Target, an SCP2 domain-containing protein from Bacillales: MSEQVTNASLAEIKQYIEKELNENPAPIADVNVVYQFDLTGDEEDSFQLQLNGGQAKVVPTSETTADCTLVMSADSFRKFLTGKLSGTVAFMTGKLKIKGELAKAMKLEQILKQYNING

Starting antibody Fv: VH: EVQLVESGGGLVQPGGSLRLSCAASGFTFSKYFMNWVRQAPGKGLEWVGEIRAKDVGGTTHYAESVKGRFTISRDDSKNSLYLQMNSLKTEDTAVYYCARLHGNIINDGGDNGYNMPWGQGTTVTVSS VL: DIVMTQTPLSLSVTPGQPASISCKSSQSLDPSNDDFDFNWVLQKPGQSPQRLIYEISNRASGVPDRFSGSGSGTDFTLKISRVEAEDVGVYYCMQIGLPTTFGQGTKLEIK

Predicted starting complex, target first:
Amino acid sequence: MSEQVTNASLAEIKQYIEKELNENPAPIADVNVVYQFDLTGDEEDSFQLQLNGGQAKVVPTSETTADCTLVMSADSFRKFLTGKLSGTVAFMTGKLKIKGELAKAMKLEQILKQYNING
Amino acid sequence: EVQLVESGGGLVQPGGSLRLSCAASGFTFSKYFMNWVRQAPGKGLEWVGEIRAKDVGGTTHYAESVKGRFTISRDDSKNSLYLQMNSLKTEDTAVYYCARLHGNIINDGGDNGYNMPWGQGTTVTVSS
Amino acid sequence: DIVMTQTPLSLSVTPGQPASISCKSSQSLDPSNDDFDFNWVLQKPGQSPQRLIYEISNRASGVPDRFSGSGSGTDFTLKISRVEAEDVGVYYCMQIGLPTTFGQGTKLEIK
Repeated sequence: MSEQVTNASLAEIKQYIEKELNENPAPIADVNVVYQFDLTGDEEDSFQLQLNGGQAKVVPTSETTADCTLVMSADSFRKFLTGKLSGTVAFMTGKLKIKGELAKAMKLEQILKQYNING
Repeated sequence: EVQLVESGGGLVQPGGSLRLSCAASGFTFSKYFMNWVRQAPGKGLEWVGEIRAKDVGGTTHYAESVKGRFTISRDDSKNSLYLQMNSLKTEDTAVYYCARLHGNIINDGGDNGYNMPWGQGTTVTVSS
Repeated sequence: DIVMTQTPLSLSVTPGQPASISCKSSQSLDPSNDDFDFNWVLQKPGQSPQRLIYEISNRASGVPDRFSGSGSGTDFTLKISRVEAEDVGVYYCMQIGLPTTFGQGTKLEIK
């Protein structure tokens, strides 16, 4: 699982995140947060994970204002998803930069740990 | 305007204690890790320790030279950082700065998180 | 602990001339291993330290473009393309970690 995410395209990863969260909505049932990911480096991208009432949507970044923006390289993003880079270590070392509340970024990590994304 | 203002420095005998305070303003204090750095007279900068944001556990970390003698704490409701210094030695004589060394919060409303403020410093003199 | 070694420790420069300060770390500083954040800090006379460069090569807000940082692994360099009178002070390299450590400082003076 984690090796597949490590080597997957961003499009495949986005699909996988949306699928996993919607198939098991209990951890996001009470979460109403728009997360934005601004990926830097060789795979520059910007997209949102919109959590609303137990539903998850992954969409290109648009006019919707995010509640929390996570800025990181695509490589760090894959490590973050697979549990190979802790959010605290990434924040401390500058690999993760945050617009919005730190607590929301840490909550996202806790949510993702409840899914097979981390392997 | 982001500001850090230290206080509580003074003259103390070896073996004595002091408590330093740092008042923060102009940024969301609770989101940041905070640090103490010191500078002995005529010497370079030396890191004393760090306290992390409570959202990520609020843990403290210390330079080996002060471990067991100094305690860092924070009060987010008062935007304040503290340094309790016990069993002071003449080697602890320095200007003590509080500093925000990590700039990982973007668009905090006070700054972009990369203009890392240091306070003006407060002087601790340990002398018999 | 990571030892940061600066050279030179003192530098006297004619205004308008370039200056270069070197910093060597005792261990490789590789951000991809999540261990270290490399910075340059300036302490002007009578002032508190201020950050010049973060993450090896990025200028902090308000820092003139005559300052540039470079390096990787164990070898890092701060360059000032044209020294001005306001640049006097002590320059420190700093790696942010547990523990955070500084170089010895390089005093820059105008001659």

The site on the target comprised a helical surface with hydrophobic residues F91, M92, L102 and M106, a loop bearing K95, and a strand running from K97 to K99. Residues were numbered sequentially along each chain, not by an antibody scheme. All structures and outcomes were computed rather than measured, so every binding effect is a prediction.

## Trial 1

The bottom line on heavy-chain I105L/I106H was poorer predicted binding than the starting design. In CDR-H3, I105 had rested against target F91, while I106 lay against target V71, K97, I98 and K99 and shared a backbone hydrogen bond with I98. The variant could not be placed reliably on the target, and the effects of the two edits could not be separated.

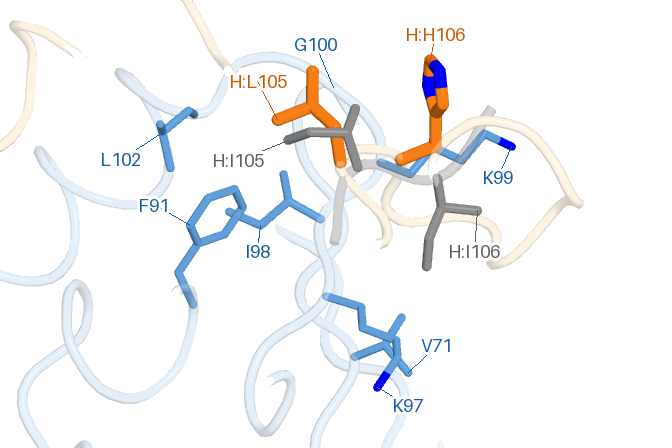
Heavy-chain I105L/I106H is overlaid on the earlier pose near target V71, F91 and K97 to K99, with old side chains gray, new ones orange and target residues blue. Throughout, dashed lines are the polar contacts of just the one model drawn; the text goes by what most predictions agree on, which may be fewer bonds.

## Trial 2

Judged against the starting design, heavy-chain K31F with light-chain P31D conferred diminished predicted binding. Heavy-chain K31 had only grazed target F91, G100 and L102, whereas light-chain P31 made a backbone hydrogen bond to target K95. Replacing proline may have loosened CDR-L1, but no dependable pose emerged to support this.

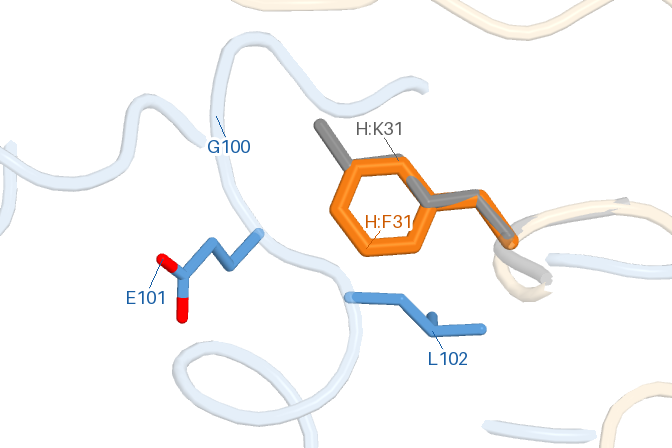
Heavy-chain K31F is overlaid on the earlier pose near target G100, E101 and L102.

## Trial 3

Heavy-chain N104I/I105G was expected to weaken binding. Both original residues had touched target F91, and N104 also hydrogen-bonded to the backbone of target F91 and I98. Isoleucine lacks asparagine's hydrogen-bonding amide, and glycine trades a packing side chain for flexibility. Either could have mattered, as the variant's placement was uncertain.

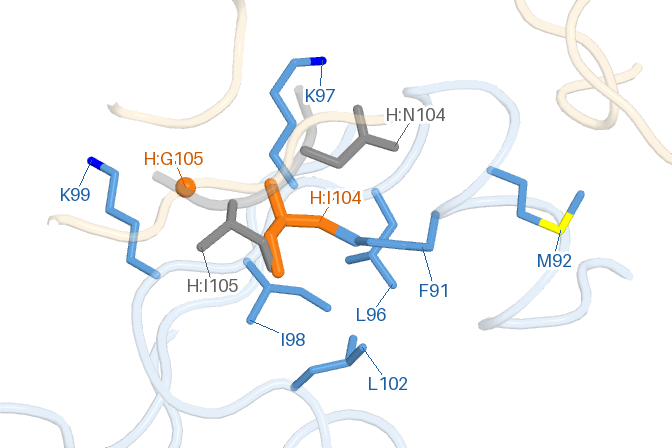
Heavy-chain N104I/I105G is shown with target F91, M92, K97 and I98.

## Trial 4

Heavy-chain Y114D was annotated as probably a worse binder in the prediction. The CDR-H3 tyrosine had lain against target K97. Although aspartate can pair with lysine, no convincing complex resulted, suggesting that a short acid could not replace the ring's reach and packing surface.

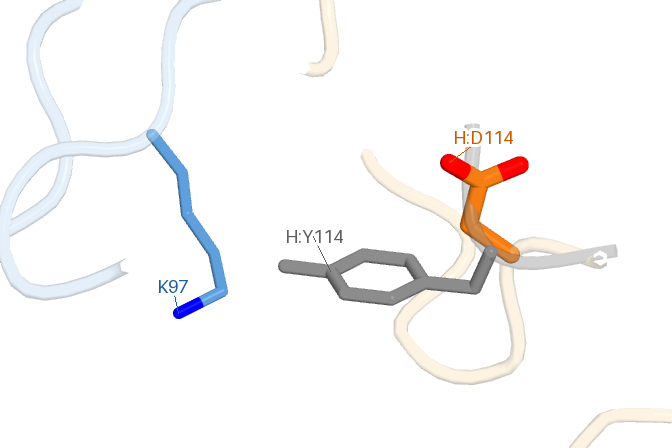
Heavy-chain Y114D is overlaid on the earlier pose beside target K97.

## Trial 5

Predicted binding by the variant combining heavy-chain R52N and light-chain F36L trailed that of the starting design. R52, in CDR-H2, had brushed target T88 and M92, and F36, in CDR-L1, had just reached target T93. Both edits shortened side chains, but such faint contacts did not explain the loss, and the new pose was unresolved.

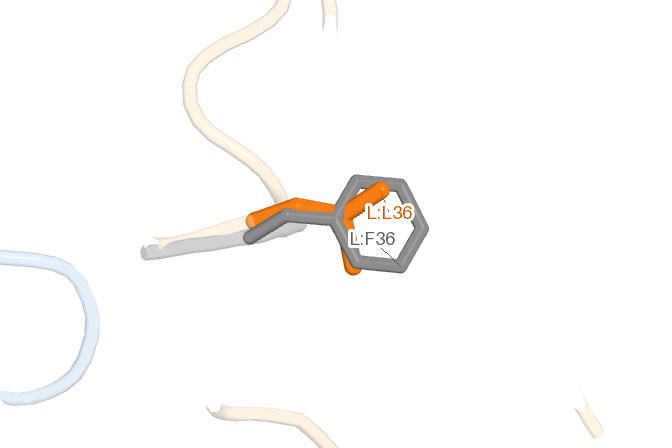
Light-chain F36L is overlaid on the earlier pose, with no target residue near enough to draw.

## Trial 6

The predicted binding outcome for light-chain D34I, relative to the starting design, was a loss. This CDR-L1 aspartate had sat against target L85 and K95. Isoleucine might have suited the leucine, but it removed a negative charge beside the lysine. That was a plausible cost, although the variant had no reliable placement.

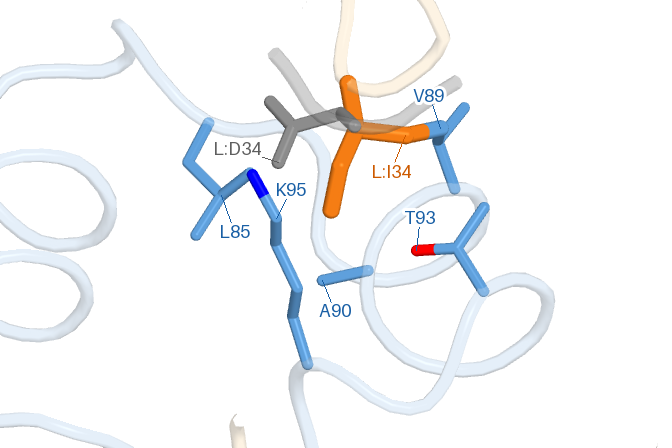
Light-chain D34I is shown with target L85, T93 and K95.

## Trial 7

For light-chain G97N, the bottom line was poorer predicted binding. The CDR-L3 glycine had made only glancing contact with target M92. Asparagine may have crowded the loop or strained its backbone, but its position could not be established. The starting design remained the best design so far.

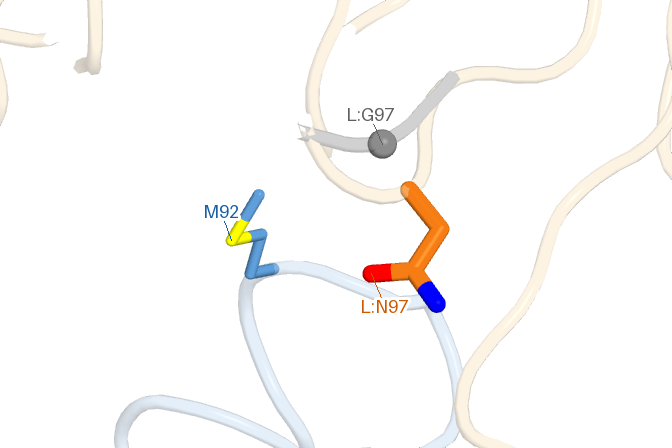
Light-chain G97N is overlaid on the earlier pose near target M92.

## Trial 8

Judged against the best design so far, light-chain D37S conferred greatly improved predicted binding and was carried forward. The CDR-L1 aspartate had scarcely reached target T93, whereas serine nestled against it and hydrogen-bonded to its backbone. A small, neutral hydroxyl probably suited this spot because it can donate a hydrogen bond and costs less to bury than a carboxylate.

Elsewhere, heavy-chain F33 reached target L102, and heavy-chain R52 hydrogen-bonded to target T88. Heavy-chain H102 gained contact with target F91 but lost its bond to the M92 backbone, while heavy-chain N104 lost its packing and hydrogen bond with F91.

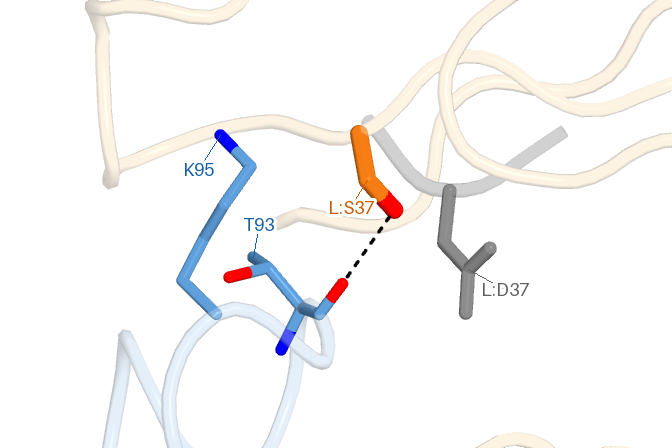
Light-chain D37S is shown with target T93 and K95.

## Trial 9

Heavy-chain K31S/N104W was expected to leave binding about as it was, and was not kept. Position 31 remained peripheral. Tryptophan preserved the contact with target K97 and the backbone bond to I98, and also reached G94. Light-chain E55 gained a salt bridge to target K97, perhaps offset by lost heavy-chain contacts with target T88, F91 and L102.

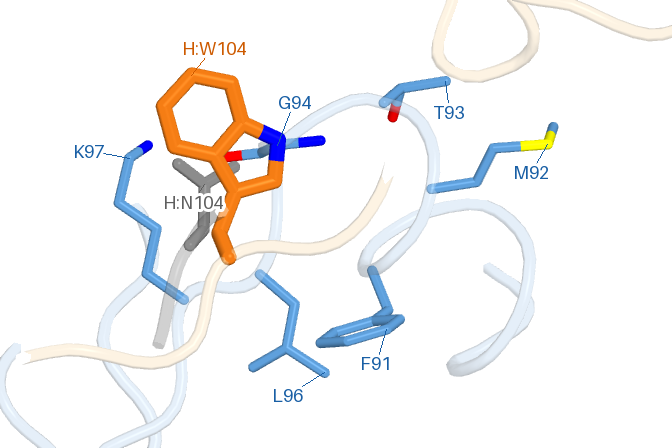
Heavy-chain N104W is shown with target F91, G94 and K97.

## Trial 10

Light-chain S32H/I96T was annotated as probably a far worse binder in the prediction, and was discarded. S32 had made a backbone hydrogen bond to target K79, and I96, in CDR-L3, had pressed against target M92. A bulky histidine could have disturbed CDR-L1, while threonine offered methionine less hydrophobic surface. Without a trustworthy pose or separate variants, neither edit could be singled out.

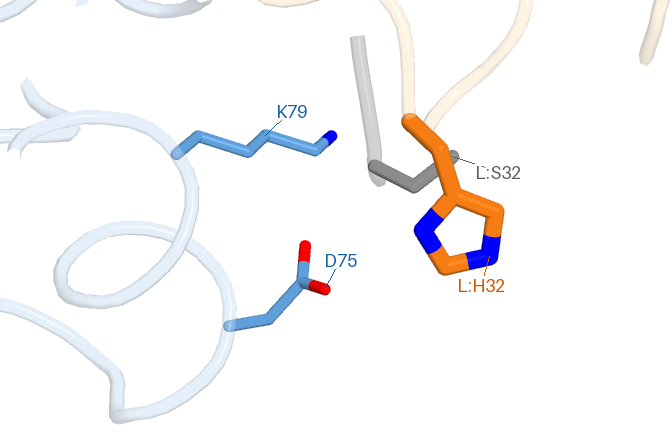
Light-chain S32H is shown with target D75 and K79.

## Trial 11

Predicted binding by the variant combining heavy-chain N107D and light-chain L98I surpassed that of the best design so far, and both edits were retained. N107 had only skimmed target K99, whereas aspartate settled against it and formed a salt bridge. Light-chain position 98 contacted target M92 before and after. Charge pairing offered a plausible explanation, although neither edit was isolated. The gain came despite lost light-chain hydrogen bonds to target S76 and K95, and lost packing between heavy-chain H102 and target F91.

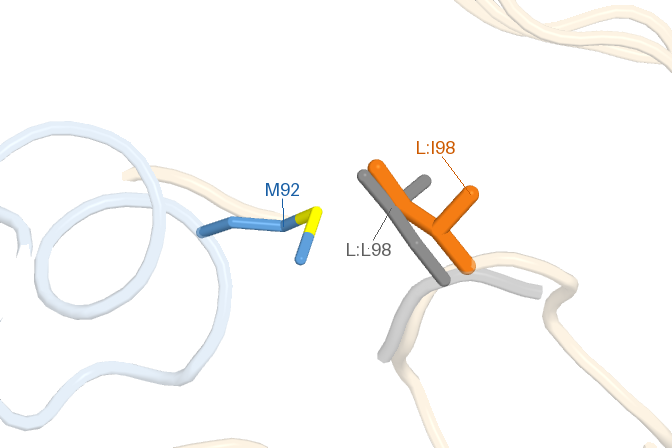
Light-chain L98I is shown with target M92.

## Trial 12

The predicted binding outcome for heavy-chain H102S/N104L, compared with the best design so far, was essentially no change, and neither edit was kept. Serine maintained histidine's contact with target M92 and added a hydrogen bond to its backbone. Leucine, like asparagine, touched target K97 and paired with the backbone of I98, suggesting that position 104 worked largely through its main chain.

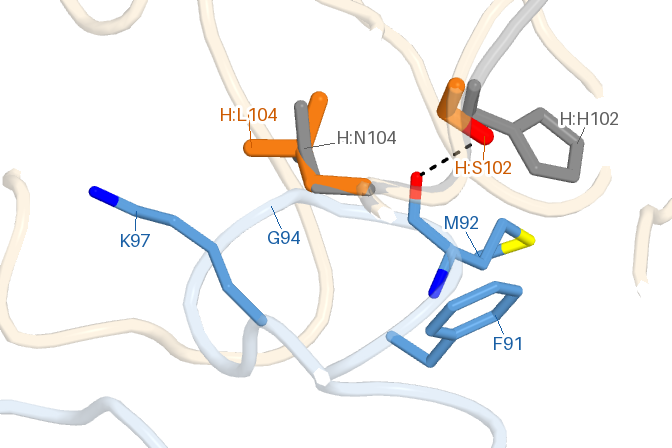
Heavy-chain H102S/N104L is shown with target F91, M92, G94 and K97.

## Trial 13

The bottom line on heavy-chain I106E/D111E was that predicted binding was little affected, so the pair was set aside. Glutamate at 106 gave up isoleucine's contacts with target V71, K97 and I98, including the backbone bond, but stayed against K99 and hydrogen-bonded to the backbone of G100. That bond and the nearby lysine's charge may have compensated for the lost packing. Heavy-chain position 111 had no persistent target contact in either form.

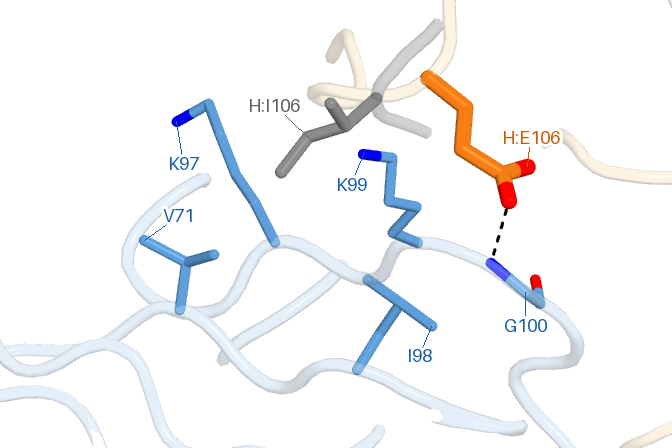
Heavy-chain I106E is shown with target V71 and K97 to G100.

## Trial 14

Judged against the best design so far, heavy-chain H102G/I106L conferred improved predicted binding, and both edits were carried forward. Leucine preserved isoleucine's contacts with target V71 and K97 to K99, including the backbone bond to I98. Glycine largely relinquished target M92, but neighboring heavy-chain G103 gained a backbone bond with target F91. Removing the histidine may have let CDR-H3 settle differently, although the credit could not be divided.

Heavy-chain D107 exchanged its salt bridge for a hydrogen bond to the backbone of target G100, and light-chain N33 regained a backbone bond to target K95.

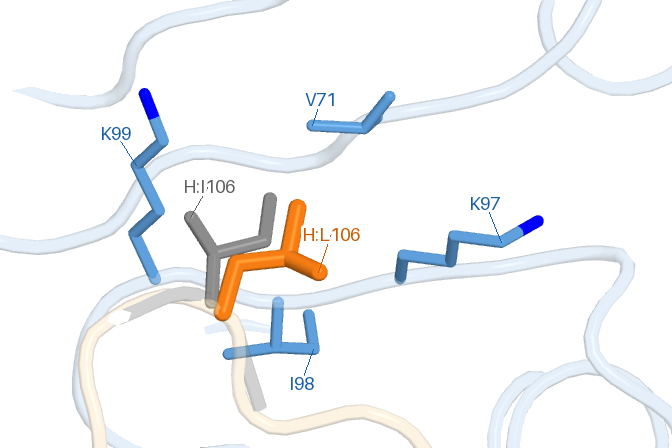
Heavy-chain I106L is shown with target V71, K97, I98 and K99.

## Trial 15

Heavy-chain D55W was expected to leave binding roughly unchanged, and was not adopted. The CDR-H2 aspartate had touched target A103, whereas tryptophan spread over target F91, I98, L102 and M106. Heavy-chain K31 and I105 gained contact with target L102, but heavy-chain F33 and V56 lost it, and heavy-chain R52 lost its bond to target T88. The large ring apparently redistributed packing without a net benefit.

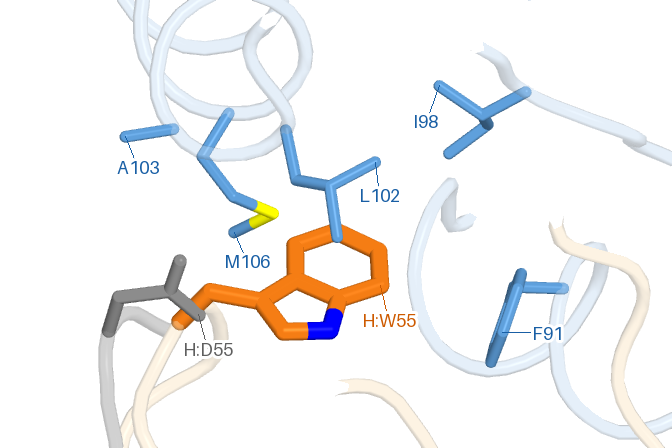
Heavy-chain D55W is shown with target F91, I98, L102, A103 and M106.

## Final design and target preferences

The best design overall came from trial 14 and carried heavy-chain H102G/I106L/N107D and light-chain D37S/L98I. It was predicted to bind far better than the starting design, with a confidently modelled interface.

Final sequence: VH: EVQLVESGGGLVQPGGSLRLSCAASGFTFSKYFMNWVRQAPGKGLEWVGEIRAKDVGGTTHYAESVKGRFTISRDDSKNSLYLQMNSLKTEDTAVYYCARLGGNILDDGGDNGYNMPWGQGTTVTVSS VL: DIVMTQTPLSLSVTPGQPASISCKSSQSLDPSNDDFSFNWVLQKPGQSPQRLIYEISNRASGVPDRFSGSGSGTDFTLKISRVEAEDVGVYYCMQIGIPTTFGQGTKLEIK

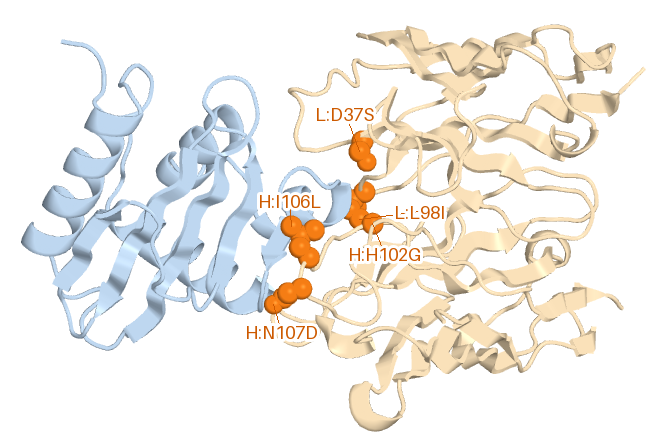
The final complex is shown with the target pale blue, the binder pale orange and side chains that differ from the start as orange spheres.

Along the target strand, the predictions favored backbone pairing of heavy-chain positions 104 and 106 with target I98. The preferred CDR-H3 combined glycine at 102, isoleucine at 105 against target F91, leucine at 106, aspartate at 107 beside target K99, and tyrosine at 114 against target K97. Within paired edits, position 104 tolerated leucine or tryptophan, and 106 tolerated glutamate.

Over the helices, the predictions favored hydrophobic cover from heavy-chain F33 and V56, with light-chain I96 and I98 on target M92 and heavy-chain R52 bonding to target T88. CDR-L1 supplied polar contacts: backbone bonds to target K79 and K95, an aspartate at 34 pairing with target K79, and, most clearly, a small neutral serine at 37 against target T93.

The predictions disfavored aspartate at light-chain 37, as well as light-chain D34I, light-chain G97N and heavy-chain Y114D. They also disfavored the paired edits that replaced heavy-chain I105, heavy-chain R52 or light-chain P31, and especially light-chain S32H/I96T. Added aromatic bulk at heavy-chain 55 or 104 brought no predicted advantage in the variants tried.